# Minibinder mutations against a thioredoxin domain-containing protein

The target was a thioredoxin domain-containing protein from Bacteria candidate phyla.

Target sequence: MKIIKIGAKWCPGCIVMKPRWKEIEEKDTALKTVYYDFDENKKEIQEYVKKGSNLPVFIFIGEDGKELERLQGEVTAEILLGLIKKYKNK

Starting binder: GYINGVEILSAKYRRASENQDAFLVRIRFKGKELTAVIGRVLRPGESLARFRLAILDENGKLIAAFEERRPFSADLKPMFKRLLKKYVEYANQ

Computed backbone of the complex, before any changes:
């Protein structure tokens, strides 16, 4: 499983989520995550987010490339860890 | 200009959606240049927006954050003034 994280430098919820993700990723170094900036990575994000999506967006992608689940907005570390455990093998 | 004793150096408006926008504000306070981000977001089905002020140091590190739930129509500028006052009080402790 891979997690796509989409945010912006001017998005306070994205800013608050950054240290939350840092802690998770430091404790789980095998976790595959990719970050795209809403303004700088327009090509990369166009297939995942449409105009009018609220930021941040977090998308869990299975090893087969299919979307498993997505979250919009700030989420607790507990919710993120629960979903990481749920989708660990797919 | 000045708000609550904080010098406003510049402001840039950004929008993600009809329900989410922000100002990215450069400020000077206590001799330091910082970045203040004031944003609002209204989730589908909710009646109140989350207004959040985030204060970043010169390296982009989050050093303080404040939030308040208000109708989306409360607008970013008045809420910036309101939440910036909380930061000033916090920083003066």

All structures and binding outcomes here were computed predictions, not experimental measurements.

## R14->E/R50->W

With R14->E/R50->W in the binder, the complex was predicted to form less readily, so the starting binder remained the working design. Like the arginine, E14 lay against target W10, but it brought a negative charge near target D39. W50 gave up a salt bridge to target E74 and found no lasting partner. Either the repulsion or the lost bridge could have contributed.

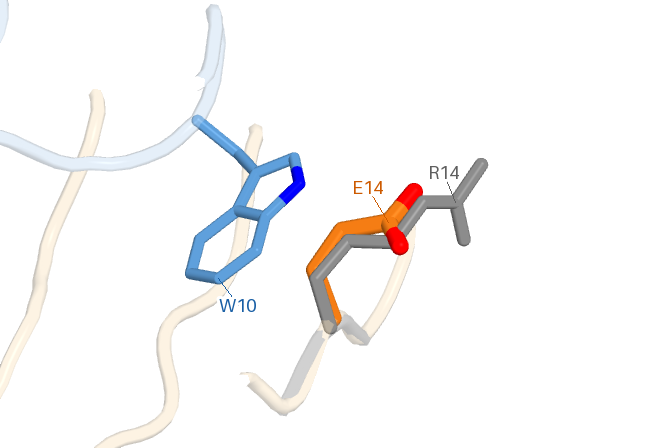
R14->E beside target W10, with the old side chain in gray, the new one in orange and the target in blue. Each close-up shows one of several predicted models, with close polar atoms joined by dashes; the description keeps to bonds found in a majority of the models.

## A22->G/V41->E

Introduced into the binder, A22->G/V41->E improved the predicted affinity, and this variant became the working design. Both positions loosened their own contacts, 22 with target W10 and 41 with target N54. However, binder Q20 now reached W10, and binder A16 reached target F38. Removing the methyl at 22 may have let its neighbours settle around the tryptophan, though neither mutation was tested alone.

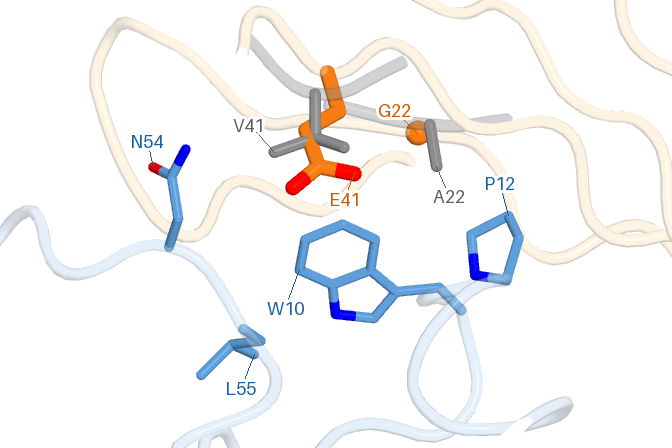
A22->G/V41->E with target W10, P12, N54 and L55.

## G22->S/V37->I

Relative to the working design, G22->S/V37->I weakened the modelled association and was dropped. S22 added a hydrogen bond to the backbone of target W10, and I37 kept the valine's contacts with target W10, P12 and I15. Binder Q20 and A16, though, lost their new contacts with target W10 and F38, respectively. The added bulk may have disturbed the fit around the tryptophan.

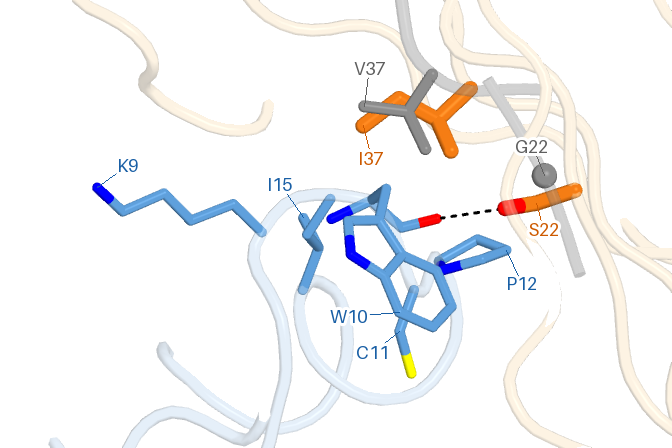
G22->S/V37->I with target K9, W10, C11, P12 and I15.

## R15->K/A54->L

When the binder carried R15->K/A54->L, the complex was expected to form more readily, and both mutations joined the working design. Binder position 15 only grazed target W10 and F38 with either residue. A54 had scarcely reached target I15, whereas L54 rested against both I15 and P12. Better coverage of this hydrophobic patch was the likelier explanation, although the leucine was not isolated.

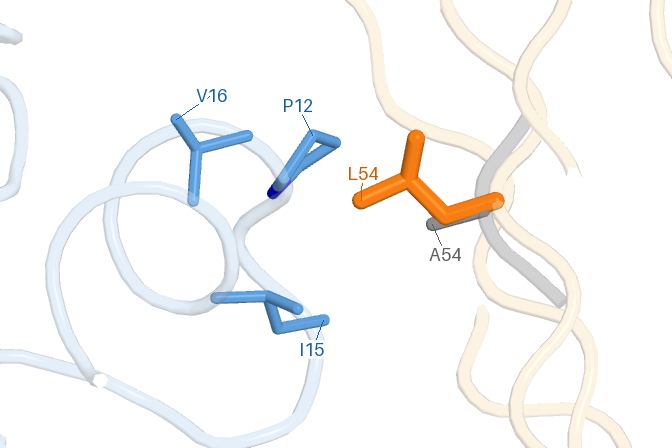
A54->L with target P12, I15 and V16.

## T35->E/A49->P

T35->E/A49->P conserved the predicted affinity and was not kept. Neither position had a lasting target contact before or after. The salt bridge from binder R50 to target E74 gave way to one from binder R43, apparently an even exchange.

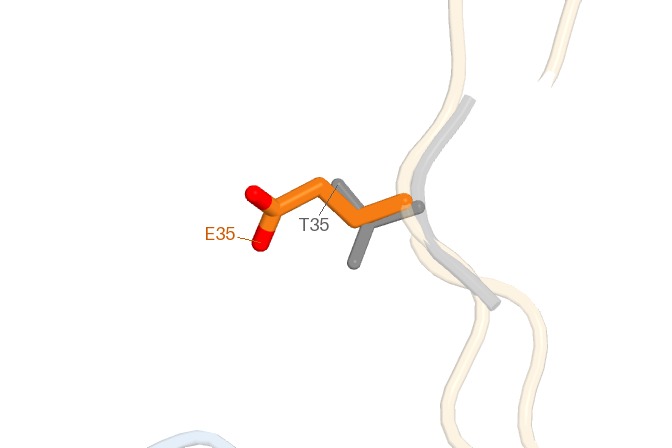
T35->E, with no target residue near enough to draw.

## R50->E/I63->L

Compared with the working design, R50->E/I63->L did not appreciably alter the computed association and was set aside. E50 replaced a salt bridge to target E74 with a nearby like charge, while position 63 stayed off the interface. Tolerance of this reversal suggested that the bridge mattered little, and pointed to R14->E as the likelier problem in R14->E/R50->W.

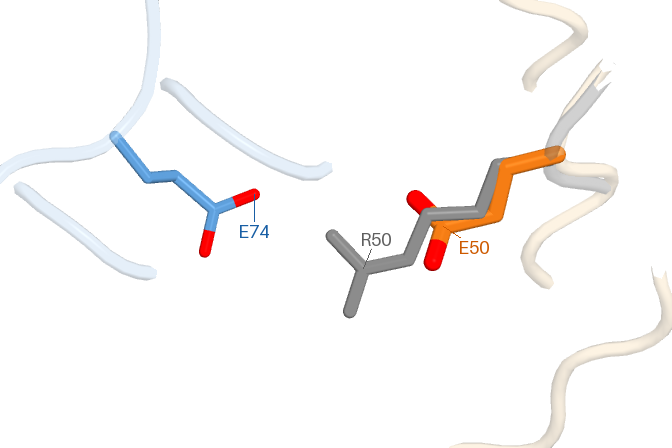
R50->E beside target E74.

## G39->N/L42->M

After G39->N/L42->M, the complex was predicted to form less readily, and the working design stood. G39 had only brushed target P12, while N39 pressed against both P12 and W10. M42 preserved the backbone hydrogen bond to target N54. Binder S17 lost contact with target G52, but other contacts appeared, including a salt bridge from binder R14 to target D39. The contacts did not readily explain the decline.

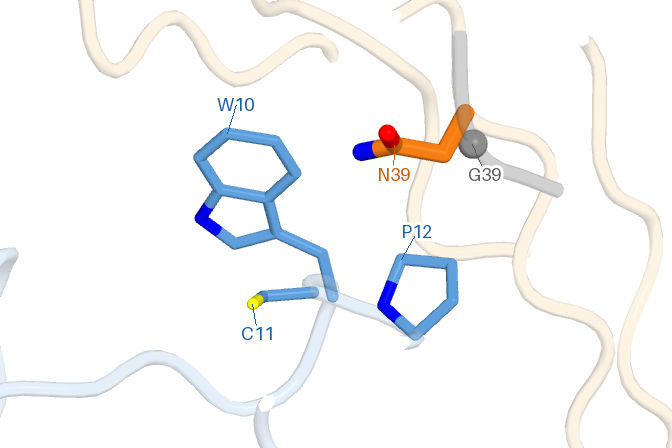
G39->N with target W10, C11 and P12.

## Q20->I/L54->N

Once introduced, Q20->I/L54->N severely compromised the predicted affinity and was discarded. Q20 had lain against target W10, N54 and L55 and hydrogen-bonded to the L55 backbone; isoleucine kept only the W10 contact. At binder position 54, asparagine lost target P12 and put a polar amide against target I15. Binder L42 also lost its backbone hydrogen bond to target N54. Both mutations plausibly did harm.

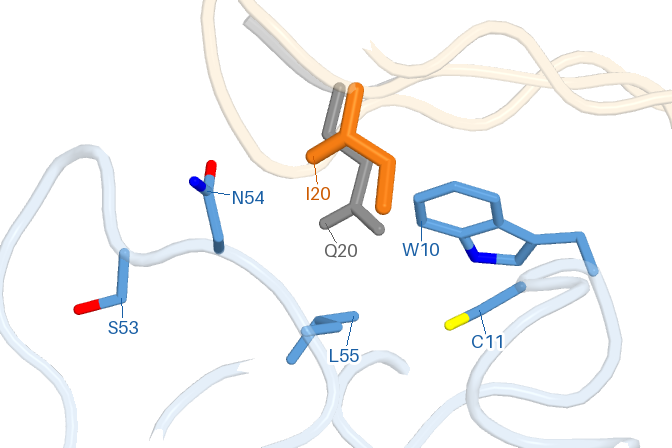
Q20->I with target W10, C11, S53, N54 and L55.

## R14->Y/R43->K

Against the working design, R14->Y/R43->K left the modelled association about the same and was not adopted. Y14 maintained the contact with target W10 and also reached target D39. K43 lost the arginine's faint contacts with target Q72, G73 and E74. An aromatic ring seemed an adequate substitute for arginine alongside the tryptophan.

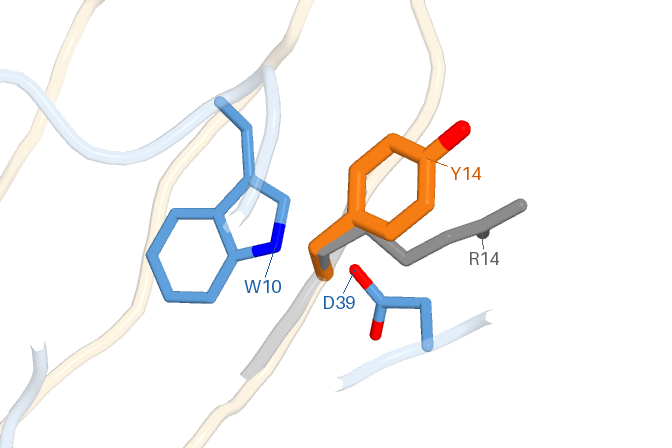
R14->Y with target W10 and D39.

## K15->R/Q20->F

With K15->R/Q20->F, the complex was expected to form about as readily, so the working design was unchanged. Position 15 remained marginal. F20 lost the hydrogen bond to the backbone of target L55, but still contacted target W10, N54 and L55 and added C11 and P12. The ring's broader packing may have made up for the missing bond.

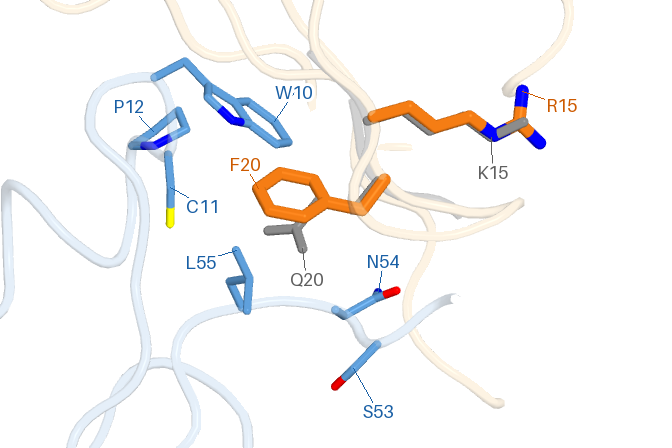
K15->R/Q20->F with target W10, C11, P12, S53, N54 and L55.

## R14->Y/Q20->V

Placed in the binder, R14->Y/Q20->V sharply reduced the predicted affinity and was rejected. The binder could not be positioned reliably on the target, so no new contacts could be read. Because Y14 had been tolerated alongside K43, suspicion fell on V20. A short, beta-branched side chain probably could not span target W10, N54 and L55 as glutamine and phenylalanine had.

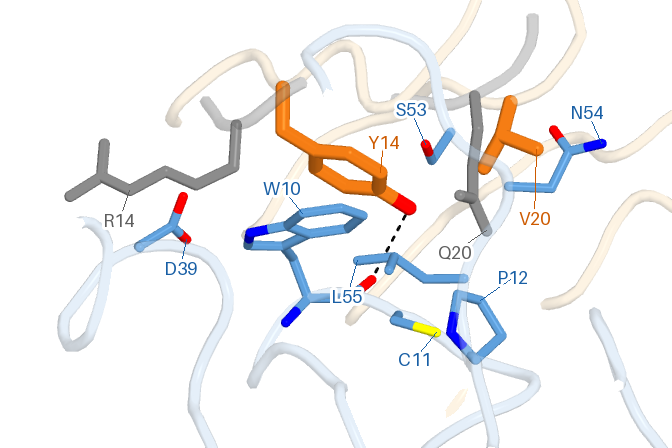
R14->Y/Q20->V with target residues including W10, D39, N54 and L55.

## R43->N/R50->H

Relative to the working design, R43->N/R50->H made little difference to the computed association and was not retained. Position 43 traded faint contacts around target E74 for one with target N54, and H50 lost the salt bridge to E74. Both arginines again looked dispensable, perhaps because binder R52 still paired with that glutamate.

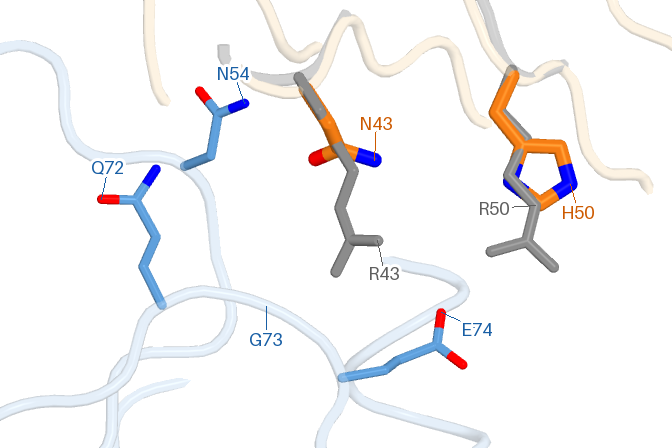
R43->N/R50->H with target N54, Q72, G73 and E74.

## A16->L/N19->H

When the binder underwent A16->L/N19->H, the complex was predicted to form far less readily, and the variant was dropped. L16 kept the alanine's contacts with target W10, F38 and L55 and added N54, which binder position 19 only skimmed before and after. However, binder Q20 came away from target W10, and binder L24 from target K9. The leucine may have wedged open a site that suited alanine, though H19 could not be ruled out.

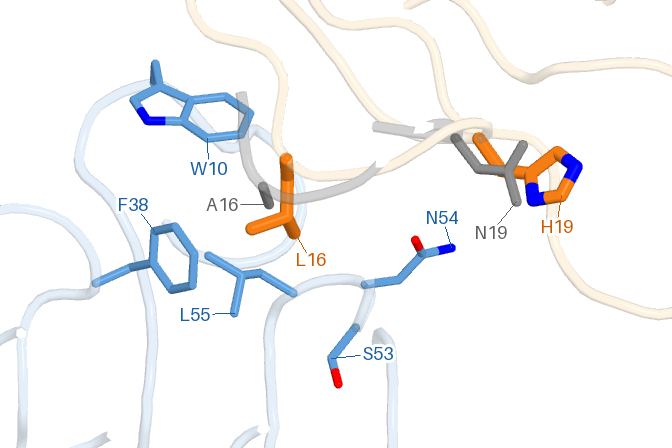
A16->L/N19->H with target W10, F38, S53, N54 and L55.

## N19->T/R52->Q

Introduced together, N19->T/R52->Q conserved the modelled affinity and were not carried forward. Q52 stayed against target P12 but lost the salt bridge to target E74. T19 turned a glancing contact with target N54 into a hydrogen bond, and binder E41 gained hydrogen bonds to target N54 and Q72. These gains may have offset the loss.

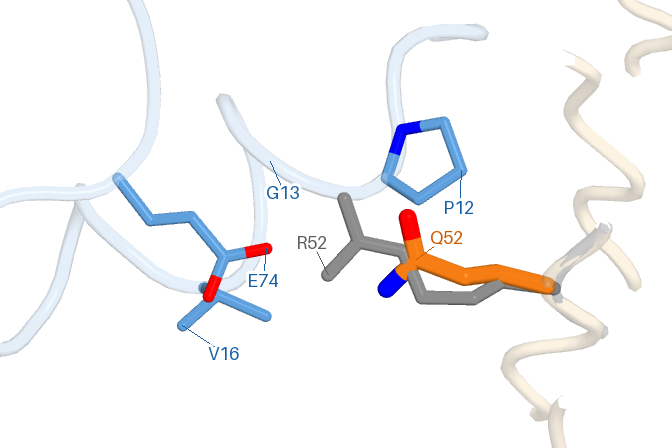
R52->Q with target P12, G13, V16 and E74.

## S17->E/R52->Q

Compared with the working design, S17->E/R52->Q weakened the predicted association and was set aside. E17 still touched target G52 but lacked the serine's hydrogen bond to target N54. Q52 kept its contact with target P12 and made a hydrogen bond to target E74 in place of the salt bridge. New contacts from binder E41 to target N54 apparently could not compensate.

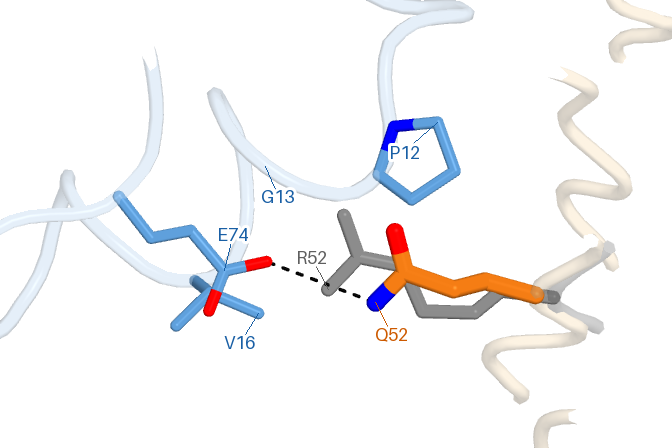
R52->Q near target P12, G13, V16 and E74.

## D21->E/R52->Q

With D21->E/R52->Q, the complex was expected to form less readily, and the working design stood. Position 21 only grazed target W10 with either acid. Q52 again held target P12 and lost the salt bridge to target E74. A second decline involving Q52 suggested that the arginine was useful, although it was never changed alone.

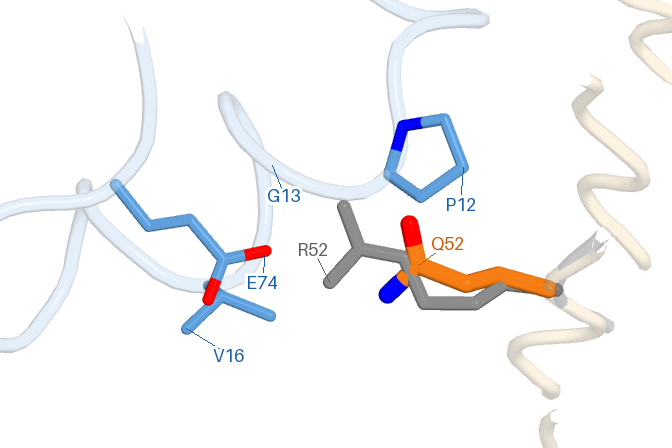
R52->Q alongside target P12, G13, V16 and E74.

## S17->Q/E41->L

In the binder, S17->Q/E41->L gave essentially the same predicted affinity and was not kept. Q17 exchanged the serine's hydrogen bond to target N54 for bonds to the backbone of target G52 and S53. L41 sat more firmly against target N54, which gained a hydrogen bond from binder N19 and lost the one from the binder L42 backbone. This target loop seemed to accept alternative polar arrangements.

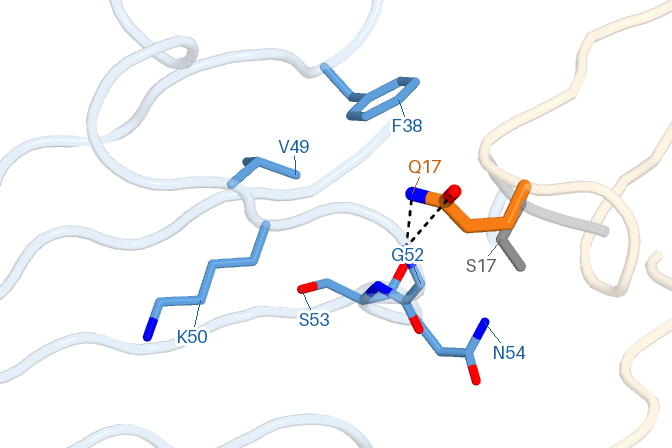
S17->Q with target F38, V49, K50, G52, S53 and N54.

## V37->G/R43->V

Relative to the working design, V37->G/R43->V weakened the computed association and was discarded. V37 had nestled among target W10, P12 and I15, whereas glycine retained only a trace of the W10 contact. V43 lost the arginine's marginal contacts. Since other replacements at 43 had been tolerated, the missing hydrophobic packing at 37 was the more probable cause.

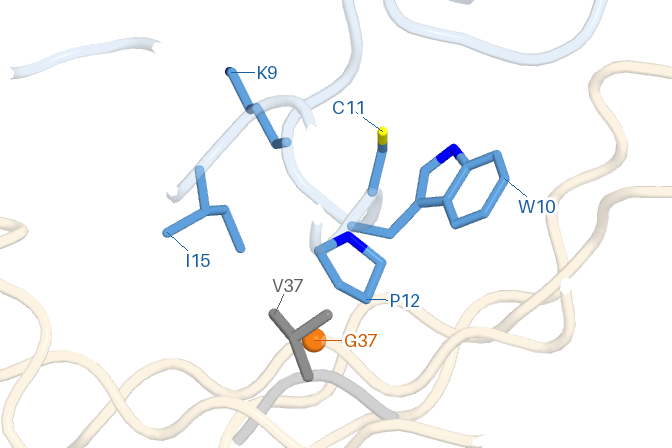
V37->G with target K9, W10, C11, P12 and I15.

## N59->K/K61->E

After N59->K/K61->E, the complex was predicted to form about as readily, and the variant was not adopted. Neither loop position engaged the target steadily before or after, which probably explained why their charges made little difference.

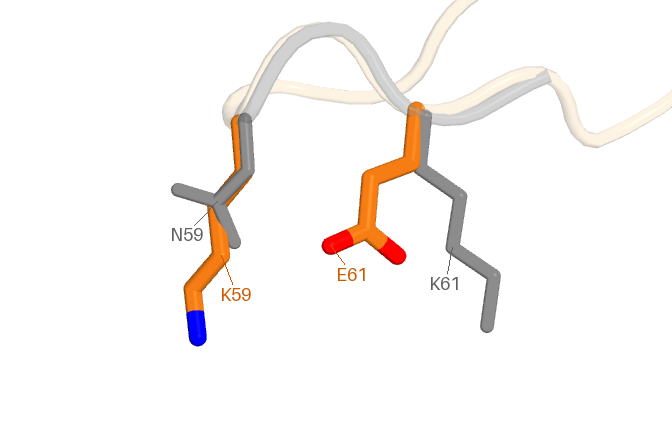
N59->K/K61->E, with no target residue near enough to draw.

## The resulting design

The best design carried R15->K/A22->G/V41->E/A54->L. It was predicted to bind far better than the starting binder, and its interface was modelled with confidence.

Final binder: GYINGVEILSAKYRKASENQDGFLVRIRFKGKELTAVIGRELRPGESLARFRLLILDENGKLIAAFEERRPFSADLKPMFKRLLKKYVEYANQ

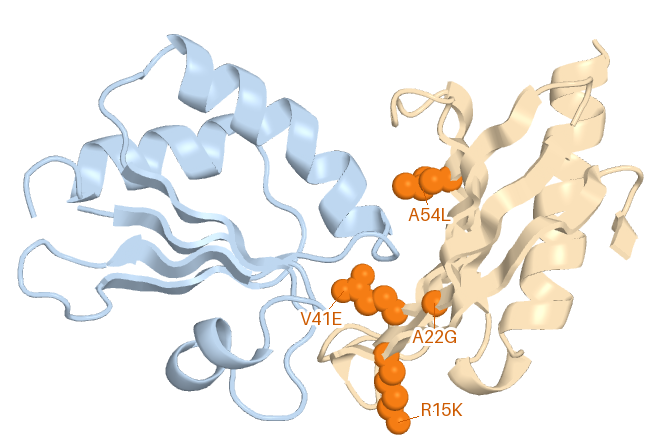
The whole final complex, with the target in pale blue, the binder in pale orange and the side chains that differed from the start as orange spheres.

## What this target wanted from a binder

The predictions favored a close fit around target W10 and hydrophobic cover over target P12 and I15. Because mutations came in pairs, the preferences at single positions remained inferences.

Around W10, the favored binder residues were small at 16 and 22 (alanine and glycine), with arginine or tyrosine at 14. Binder position 20 appeared to need a side chain reaching from target W10 to N54 and L55, which glutamine and phenylalanine both supplied. Binder V37, L54 and L56 covered the hydrophobic patch. Along the target loop from G52 to L55, hydrogen bonds came from serine or glutamine at binder 17, from binder Q20 and from the binder L42 backbone. Binder R52 looked the most useful partner for target E74, while binder 43, 50 and the tested positions off the interface tolerated change.

The predictions disfavored most strongly the variants with a beta-branched residue at binder 20, one of which also had a polar residue at 54, and the variant with leucine at 16. They also went against variants with an acid at 14 or 17, added bulk at 22 or 39, or glycine or isoleucine at 37. Extra contacts alone did not ensure better predicted binding, particularly when they came at the expense of the existing fit around target W10.